Engineer: The target is a UspA domain-containing protein from Actinomycetota: MMNRIFVAVDDSSPALAAATFAIRLVLEQPAELHFVTINEPGRDSDIILRYVSSLAADAGVAASVEKCDGDHPFDALLVAAQLWKADLIIMGRSDMRRPGQPYVGSQTEHLLEFTHLPVLVVPDPEKSPQ

The starting binder is a nanobody: QVQLVESGGGSVQAGGSLRLSCAASGSTFNIGVMGWYRQAPGKQRELVAAIFKDGDPDYADFVKGRFTISRDNAKNTVYLQMNSLKPEDTAVYYCKAFKRSPDSPDIIYLYWGQGTQVTVSS

A model of the two together, with the target as the first chain:
Amino acid sequence: MMNRIFVAVDDSSPALAAATFAIRLVLEQPAELHFVTINEPGRDSDIILRYVSSLAADAGVAASVEKCDGDHPFDALLVAAQLWKADLIIMGRSDMRRPGQPYVGSQTEHLLEFTHLPVLVVPDPEKSPQ
Amino acid sequence: QVQLVESGGGSVQAGGSLRLSCAASGSTFNIGVMGWYRQAPGKQRELVAAIFKDGDPDYADFVKGRFTISRDNAKNTVYLQMNSLKPEDTAVYYCKAFKRSPDSPDIIYLYWGQGTQVTVSS
């Protein structure tokens, strides 16, 4: 049973869509919701977490938040998800790479390669039919 | 859609003051947070201040009480009062807004203004 949903967020459209998607899932089937962002210099980590928490609160959904620090931010996300005992990771699709040729360097590809948890990737709503 | 227009930039001497304005026009309903960011030459864009629709502000550590953000919801305008300006405050200042779509509430739009230059001479 999926009980603990870990959501990686930042100030991008797909990451924010991932947050709203996760809130909708919890409304359909109650679960613990945890929003996490990477704490980088010059980034608005606190603003992002406060904003997505307000979206959850407006929907009547309780959520916890966490900032991840570290030299290798996506490895820090994986460790945080494991320590929080997540059942599911939700994140936004950061970049589309063109198929037909291999691409390396995607942070999403790194996370997907090394996690044993289910991962739900939410596409950029600005590039989807509305 | 939303258009953000910054104004109030200019040149001042160190220790001086400027007031920036960012007016939002268009479909301004559901703008949840507005903020100011800055980018100095050769540096990455960084947060200066943000204000939520309830009027509660957030500031970057380097502000240290020198800047005040405020919001006039009736005019859909956010202000940044900058006092005790230093040469390191020289940058292009950008306005940013997060808006929840009225038609598709799962969609959050992000808008940026064009920027306004602030130059502080020693």
């Amino acid at each position: 049973m999926m009980n603990r949903i870990f959501v990686a967020v930042d100030d991008s459209s797909p990451a924010l869509a991932a947050a709203t998607f996760a809130i909708r899932l919890v409304l359909e089937q109650p679960a613990e919701l945890h929003f996490v962002t990477i704490n980088e210099p010059g980034r608005d980590s606190d603003i992002i977490l406060r904003y997505v928490s307000s979206l959850a609160a407006d929907a009547g959904v309780a959520a916890s938040v966490e900032k991840c620090d570290g030299d290798h931010p996506f490895d820090a996300l994986l460790v945080a998800a494991q320590l929080w005992k997540a059942d599911l990771i939700i994140m936004g699709r950061s970049d589309m790479r063109r198929p037909g040729q291999p691409y390396v360097g995607s942070q999403t590809e790194h996370l997907l390669e090394f996690t044993h948890l289910p991962v739900l990737v939410v596409p950029d709503p600005e590039k989807s039919p509305q | 859609q939303v258009q953000l227009v910054e104004s109030g930039g200019g040149s001042v001497q160190a220790g001086g003051s400027l007031r920036l304005s960012c007016a939002a026009s268009g479909s301004t309903f559901n703008i949840g947070v507005m903020g100011w960011y800055r980018q100095a030459p050769g540096k990455q864009r960084e947060l200066v201040a943000a204000i939520f629709k309830d009027g509660d502000p957030d500031y970057a550590d380097f502000v240290k009480g020198r800047f005040t953000i405020s919001r006039d919801n009736a005019k859909n305008t956010v202000y940044l009062q900058m006092n005790s300006l230093k040469p390191e405050d020289t940058a292009v200042y950008y306005c940013k807004a997060f808006k929840r779509s009225p038609d598709s509430p799962d969609i959050i739009y992000l808008y940026w203004g064009q920027g306004t230059q602030v130059t502080v001479s020693s």

With residues numbered sequentially along each chain, how does it sit?

Analyst: All structures and binding changes here are computed, not measured. The binder's CDR2 and nearby framework cover the target helix carrying Asp44, Ile47, Arg50 and Tyr51. CDR3 reaches across target Asp11, Leu16, Thr20 and Arg24 to Pro125. Each trial alters the best design so far, called the parent.

Engineer: Trial 1 is p.Phe52Glu in CDR2, where the binder's ring packs against target Ile47, Arg50 and Tyr51. Is predicted binding stronger or weaker?

Analyst: Much weaker, with no reliable pose. Glutamate could in principle pair with Arg50, but it probably cannot replace a ring's broad nonpolar surface.

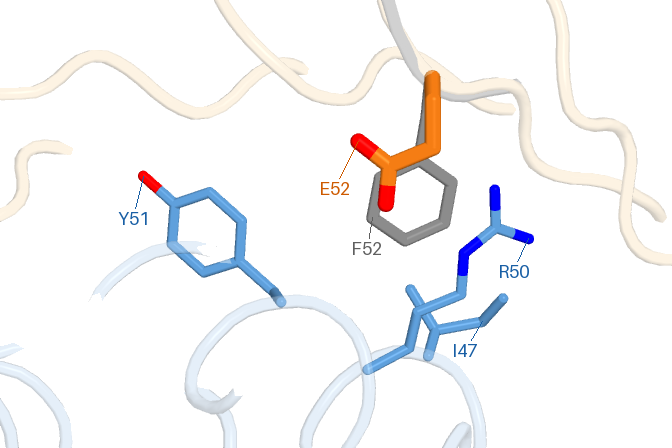
Binder p.Phe52Glu on the parent's pose near target Ile47, Arg50 and Tyr51, with the old side chain gray, the new orange and target residues blue. Each close-up shows one of several predicted models, with close polar atoms joined by dashes; the text counts only contacts that most of the models share.

Engineer: Trial 2 combines p.Gly32Leu in CDR1 with p.Lys96Arg, p.Phe98Leu and p.Tyr109Phe in CDR3. Gly32 grazes target Tyr51, Lys96 forms salt bridges with Asp11 and Asp44, Phe98 rests on Leu16 and Tyr51, and Tyr109 brushes Glu126. Harmful or helpful?

Analyst: Very harmful, the prediction suggests, and the placement becomes uncertain. Leucine at 98 offers less surface and arginine changes the charge's reach, but no single replacement can be blamed.

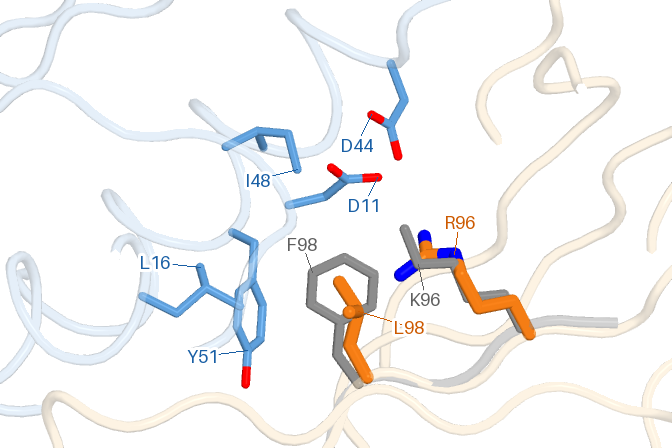
Binder p.Phe98Leu and p.Lys96Arg on the parent's pose, near target Asp11, Leu16, Asp44 and Tyr51.

Engineer: Trial 3 is p.Tyr59Glu, at a CDR2 position with no lasting target contact. Could it give a tighter hold?

Analyst: No, the predicted hold stays similar, so the parent stands. Glutamate finds no steady partner either, which may explain the tolerance, though binder Asp56 gains a backbone hydrogen bond to target Arg50.

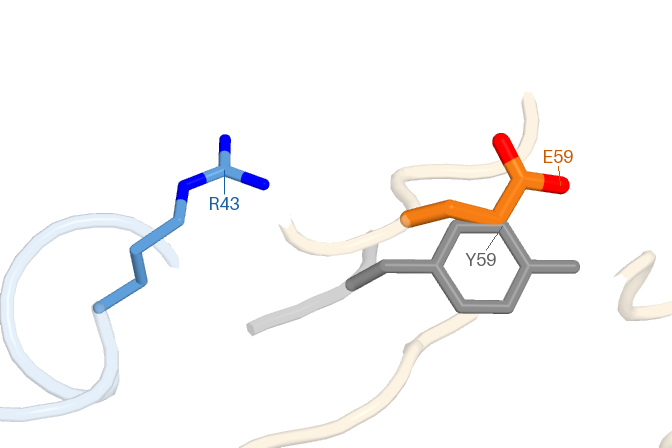
Binder p.Tyr59Glu with target Arg43.

Engineer: Trial 4 is p.Asp58Val in CDR2. The aspartate lies against target Ile47 and pairs with Arg50. Stronger binding or weaker?

Analyst: Neither; it is computed as about equal and isn't kept. Valine retains the Ile47 contact without the salt bridge. Binder Ile108 gains target Leu55, while Phe52 loses Ile47 and Lys96 loses Asp44. These changes may roughly cancel.

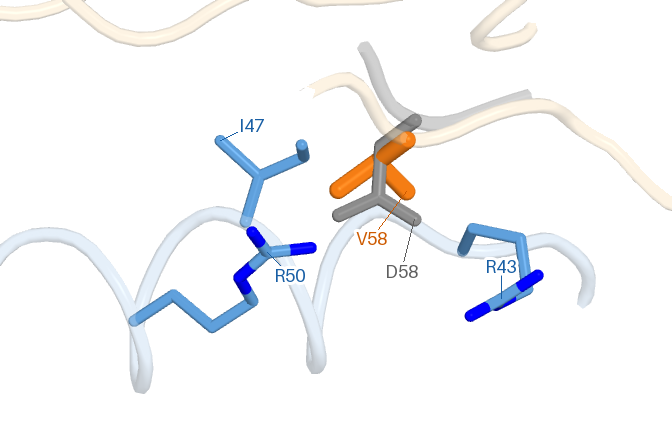
Binder p.Asp58Val among target Arg43, Ile47 and Arg50.

Engineer: Trial 5 brings p.Asp56Glu and p.Tyr59Glu in CDR2, with p.Phe98Trp and p.Tyr109Ser. Asp56 forms a salt bridge with target Arg50, Tyr59 has no steady partner, Phe98 touches Leu16 and Tyr51, and Tyr109 skims Glu126. Does the set harm or help?

Analyst: It helps in the prediction, and all four replacements enter the new parent. Trp98 keeps target Leu16 and Tyr51 and adds Asp11, Ile47 and Ile48. Ser109 hydrogen-bonds to Glu126, Glu56 only grazes Arg50, and Glu59 stays free. Binder Asp58 now sits near the like-charged target Asp46. The larger ring plausibly fills the space between the helices better, but its share isn't isolated.

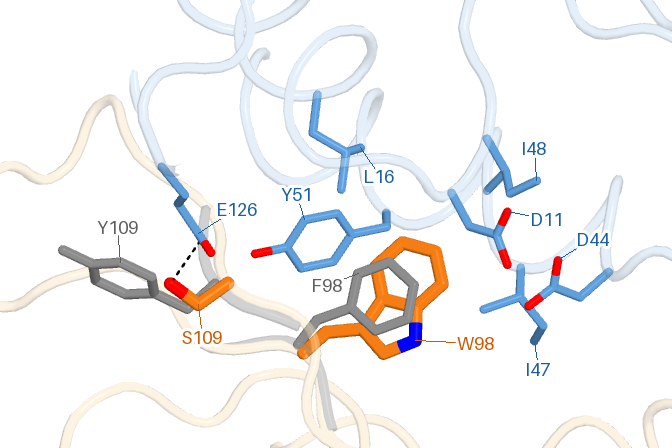
Binder p.Phe98Trp and p.Tyr109Ser with target Asp11, Leu16, Ile47, Ile48, Tyr51 and Glu126.

Engineer: Trial 6 has p.Phe52Glu, p.Pro57Asp, p.Lys96Asn and p.Asp106Glu. Phe52 covers target Ile47, Arg50 and Tyr51, Pro57 brushes Arg50, and Lys96 pairs with Asp11 and Asp44. Asp106, in CDR3, touches Thr20, makes a backbone hydrogen bond to it, and pairs with Arg24. Might the hold tighten?

Analyst: No, a far looser hold is predicted, without a trustworthy pose. The p.Phe52Glu replacement did that alone earlier and may suffice here. Asparagine also removes the charge facing two target aspartates.

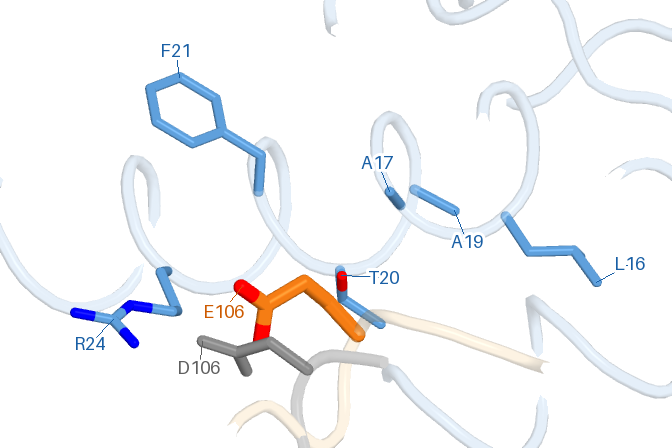
Binder p.Asp106Glu on the parent's pose, near target Thr20, Phe21 and Arg24.

Engineer: Trial 7 is p.Asp106Ser alone, changing that partner of target Thr20 and Arg24. Which word fits, stronger or weaker?

Analyst: Weaker, by a large computed margin, and no dependable pose emerges. Serine cannot form a salt bridge, though a backbone hydrogen bond should remain possible. Aspartate may also help shape the loop.

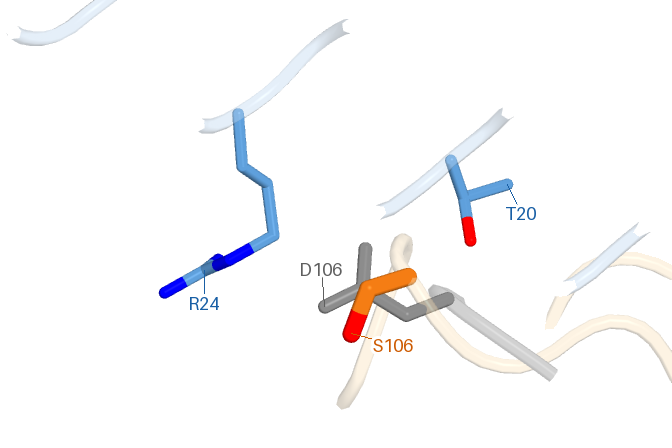
Binder p.Asp106Ser beside target Thr20 and Arg24.

Engineer: Trial 8 joins p.Phe52Trp, p.Arg100Ile, p.Asp106Ser and p.Leu110Ser. Phe52 and Asp106 sit as before. In CDR3, Arg100 lies on target Leu55, and Leu110 on Asp11, Ser12 and Leu16. Harmful or helpful?

Analyst: Severely harmful, apparently, with no settled pose predicted. Since p.Asp106Ser has that effect alone, this says little about tryptophan at 52 or the other replacements.

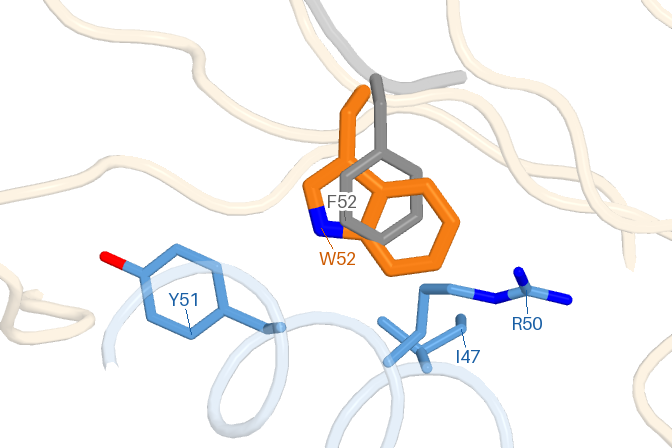
Binder p.Phe52Trp with target Ile47, Arg50 and Tyr51.

Engineer: Trial 9 makes p.Pro57Lys, p.Asp58Asn, p.Asp106Glu and p.Ile108Val. Pro57 grazes target Arg50, Asp58 contacts Ile47 and Arg50 near Asp46, and Asp106 meets Thr20 and Arg24. Ile108, in CDR3, spans Leu16, Thr20, Tyr51 and Leu55. Could these tighten the grip?

Analyst: No, the modelled grip is much looser and the pose unresolved. Valine shortens a well-surrounded side chain, and lysine brings positive charge near Arg50. Either could matter, as could the other two.

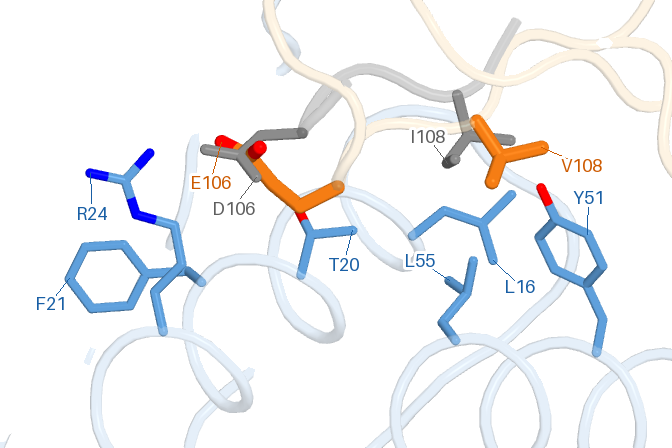
Binder p.Ile108Val and p.Asp106Glu on the parent's pose, near target Leu16, Thr20, Arg24, Tyr51 and Leu55.

Engineer: Trial 10 is p.Ser104Val in CDR3, where serine makes no consistent target contact. Does binding come out stronger or weaker?

Analyst: Stronger, as predicted, and this becomes the parent. Val104 packs against target Arg24, and binder Pro105 settles onto Thr20 and Phe21. Asp106 gives up its contact and salt bridge with Arg24, so that pairing is evidently dispensable here. Arginine has a hydrocarbon stem, and nonpolar packing along this helix seems to outweigh the loss.

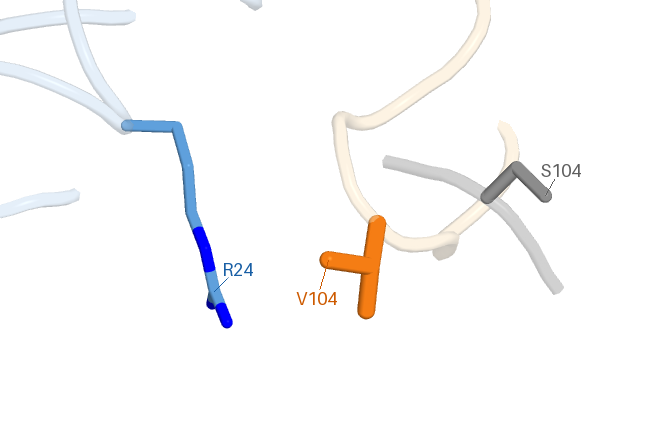
Binder p.Ser104Val beside target Arg24, with the earlier binder laid onto the new pose.

Engineer: Trial 11 is p.Asp54Trp in CDR2, where aspartate just brushes target Arg50. Does that hurt or help?

Analyst: It hurts badly in the prediction, leaving no credible pose. So light a contact doesn't explain it. Perhaps the aspartate supports the CDR2 turn, or the ring has no room.

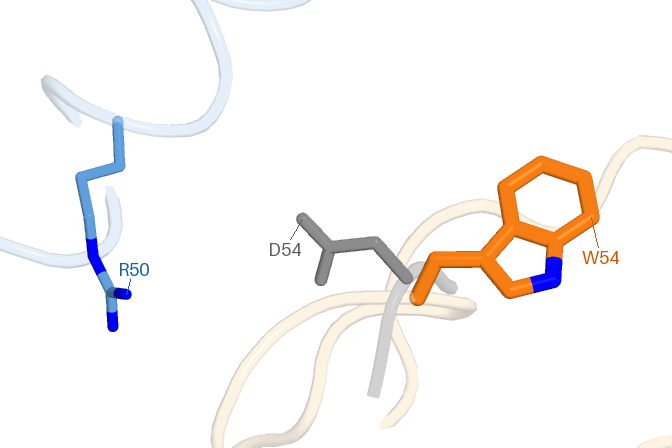
Binder p.Asp54Trp near target Arg50.

Engineer: Trial 12 is p.Val104Glu, replacing the valine that leans on target Arg24. Could that give a tighter hold?

Analyst: No, a looser one is expected, so valine stays. Glu104 finds no steady contact, and binder Pro105 leaves target Thr20 and Phe21, although Asp106 regains its salt bridge with Arg24. With serine and glutamate both behind valine, this position appears to prefer nonpolar packing, even beside a positive charge.

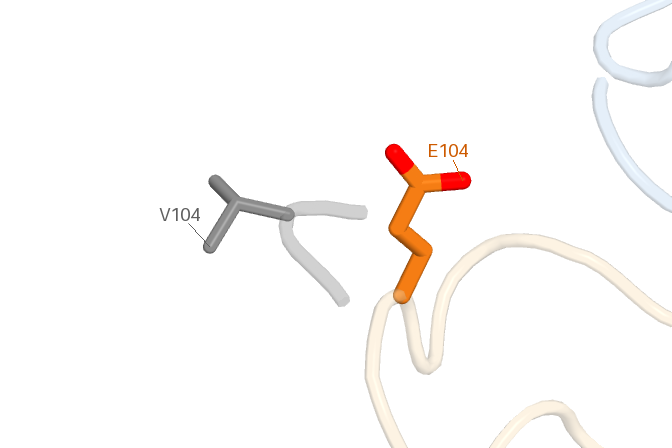
Binder p.Val104Glu, with the earlier binder laid onto the new pose and no target residue close enough to draw.

Engineer: Trial 13 is p.Ile107Trp in CDR3. The isoleucine rests on target Pro125. Stronger or weaker?

Analyst: Far weaker by computation, and the binder has no well-defined position. Tryptophan may be too bulky beside this target loop, although without a pose that remains a guess.

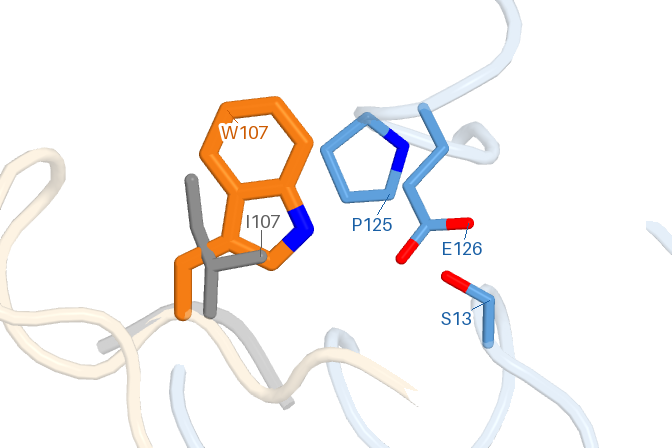
Binder p.Ile107Trp near target Ser13, Pro125 and Glu126.

Engineer: Trial 14 is p.Phe52Asp, again changing the ring over target Ile47, Arg50 and Tyr51. Is it harmful or helpful?

Analyst: Highly harmful, it seems, with no convincing pose predicted. Like glutamate, aspartate puts charge where nonpolar cover probably matters more.

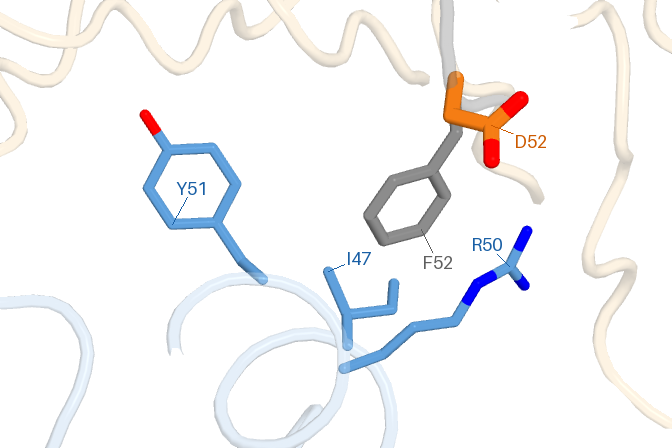
Binder p.Phe52Asp on the parent's pose, by target Ile47, Arg50 and Tyr51.

Engineer: Trial 15 groups p.Phe52Tyr, p.Arg100Glu, p.Ser109Thr and p.Leu110Ala. Phe52 has its usual neighbors, and Arg100 now pairs with the target's Asp58. Ser109 hydrogen-bonds to Glu126, and Leu110 covers Asp11, Ser12 and Leu16. Could the binder hold on more tightly?

Analyst: No, the predicted hold is far looser and the pose doubtful. Glutamate at 100 would face a like charge, and alanine would shed packing. With those alongside, tyrosine at 52 cannot be judged separately.

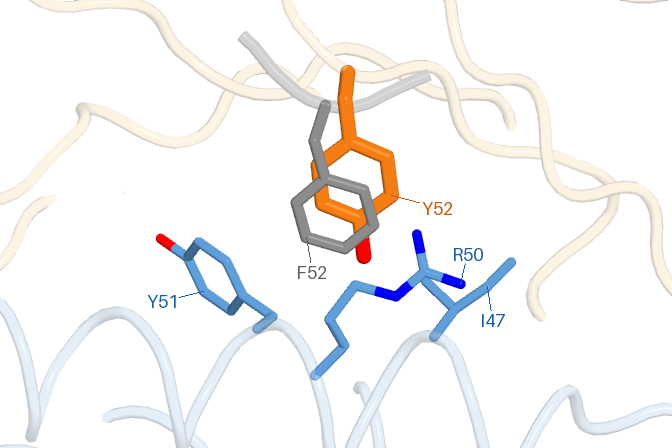
Binder p.Phe52Tyr against target Ile47, Arg50 and Tyr51.

Engineer: Trial 16 is p.Ser109Asn alone, at the serine that hydrogen-bonds to target Glu126. Is binding stronger or weaker?

Analyst: Much weaker in the prediction. Asn109 only skims Glu126, while binder framework Glu46 picks up target Gly42. The longer side chain may not suit the hydrogen bond's geometry, but these contacts hardly account for so large a drop.

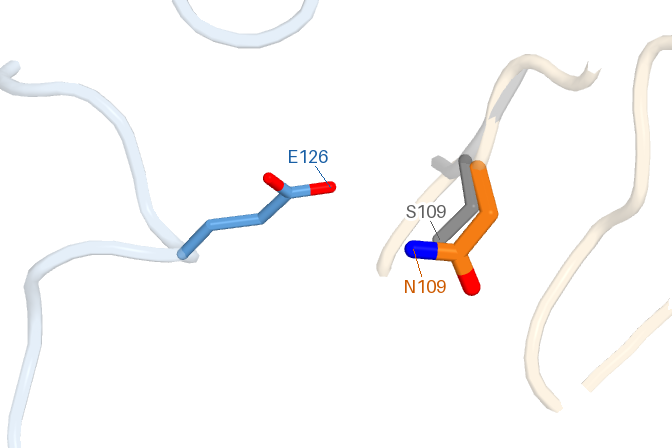
Binder p.Ser109Asn beside target Glu126.

Engineer: Trial 17 combines p.Phe52Ile with p.Lys99Val, p.Arg100Ala and p.Ile107Gln in CDR3. Phe52 lies over target Ile47, Arg50 and Tyr51, Lys99 brushes Tyr51, Arg100 pairs with target Asp58, and Ile107 touches Pro125. Harm or help?

Analyst: Considerable harm is predicted, and no clear pose survives. The set removes a ring, a salt-bridging charge and a nonpolar side chain together, so the cause can't be narrowed down.

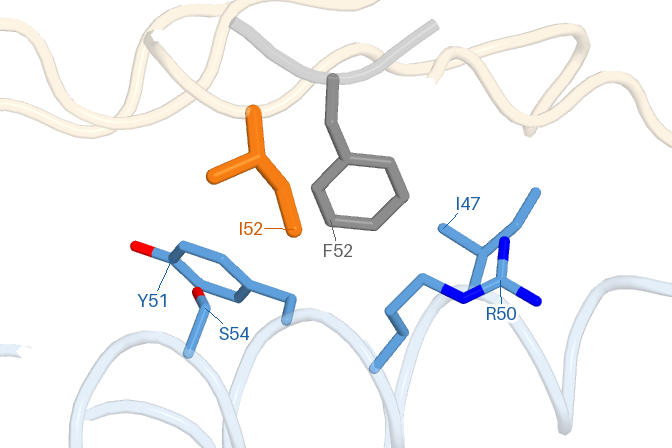
Binder p.Phe52Ile among target Ile47, Arg50, Tyr51 and Ser54.

Engineer: Trial 18 returns to p.Asp58Val. In this parent, the binder's aspartate packs only against target Ile47. Could valine give a tighter hold?

Analyst: Yes, a tighter hold is predicted, and the replacement is kept. Val58 touches target Arg43 as well as Ile47. Binder Leu47 also reaches Arg43, and Glu59 makes a backbone hydrogen bond to it, while Glu56 loses its backbone bond to Arg50. In trial 4, valine cost a salt bridge. Here there is none at that position to lose, which may be why it now pays.

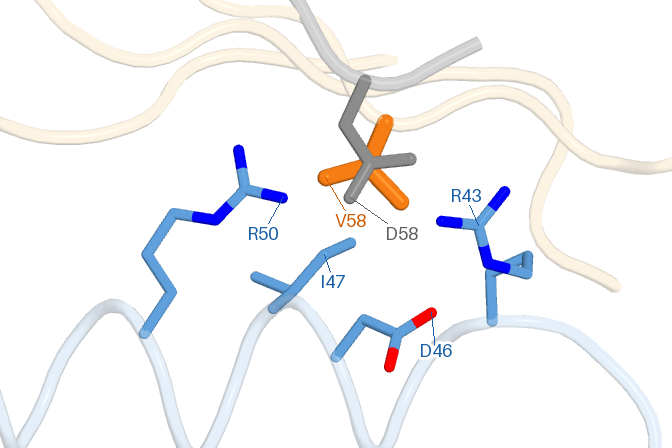
Binder p.Asp58Val among target Arg43, Asp46, Ile47 and Arg50.

Engineer: Which design is best overall?

Analyst: That one, with p.Asp56Glu, p.Asp58Val, p.Tyr59Glu, p.Phe98Trp, p.Ser104Val and p.Tyr109Ser. It is predicted to bind far better than the start, with a confidently modelled interface: QVQLVESGGGSVQAGGSLRLSCAASGSTFNIGVMGWYRQAPGKQRELVAAIFKDGEPVEADFVKGRFTISRDNAKNTVYLQMNSLKPEDTAVYYCKAWKRSPDVPDIISLYWGQGTQVTVSS

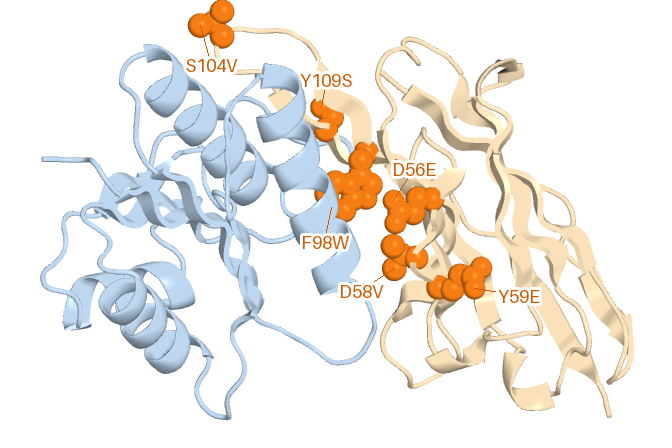
The whole final complex, with the target pale blue, the binder pale orange and side chains that differ from the start as orange spheres.

Engineer: What does this target want from a binder?

Analyst: The predictions favor nonpolar cover across its helices: phenylalanine at binder position 52 over target Ile47, Arg50 and Tyr51, and compact valines at 58 and 104 against Arg43 and Arg24. Trp98, Ile108 and Leu110 gather around target Leu16, though none was tested alone.

Polar contacts border that core. Binder Tyr37 hydrogen-bonds to target Asp44, Lys96 pairs with Asp11, and Glu56 with Arg50. Aspartate is favored over serine at 106, by Thr20, even though its salt bridge is gone. Serine is favored over asparagine at 109, although its Glu126 hydrogen bond isn't evident in the final interface.

The predictions argue against acids at 52 or 104, tryptophan at 54 or 107, and assuming that a nearby target arginine calls for a negative charge.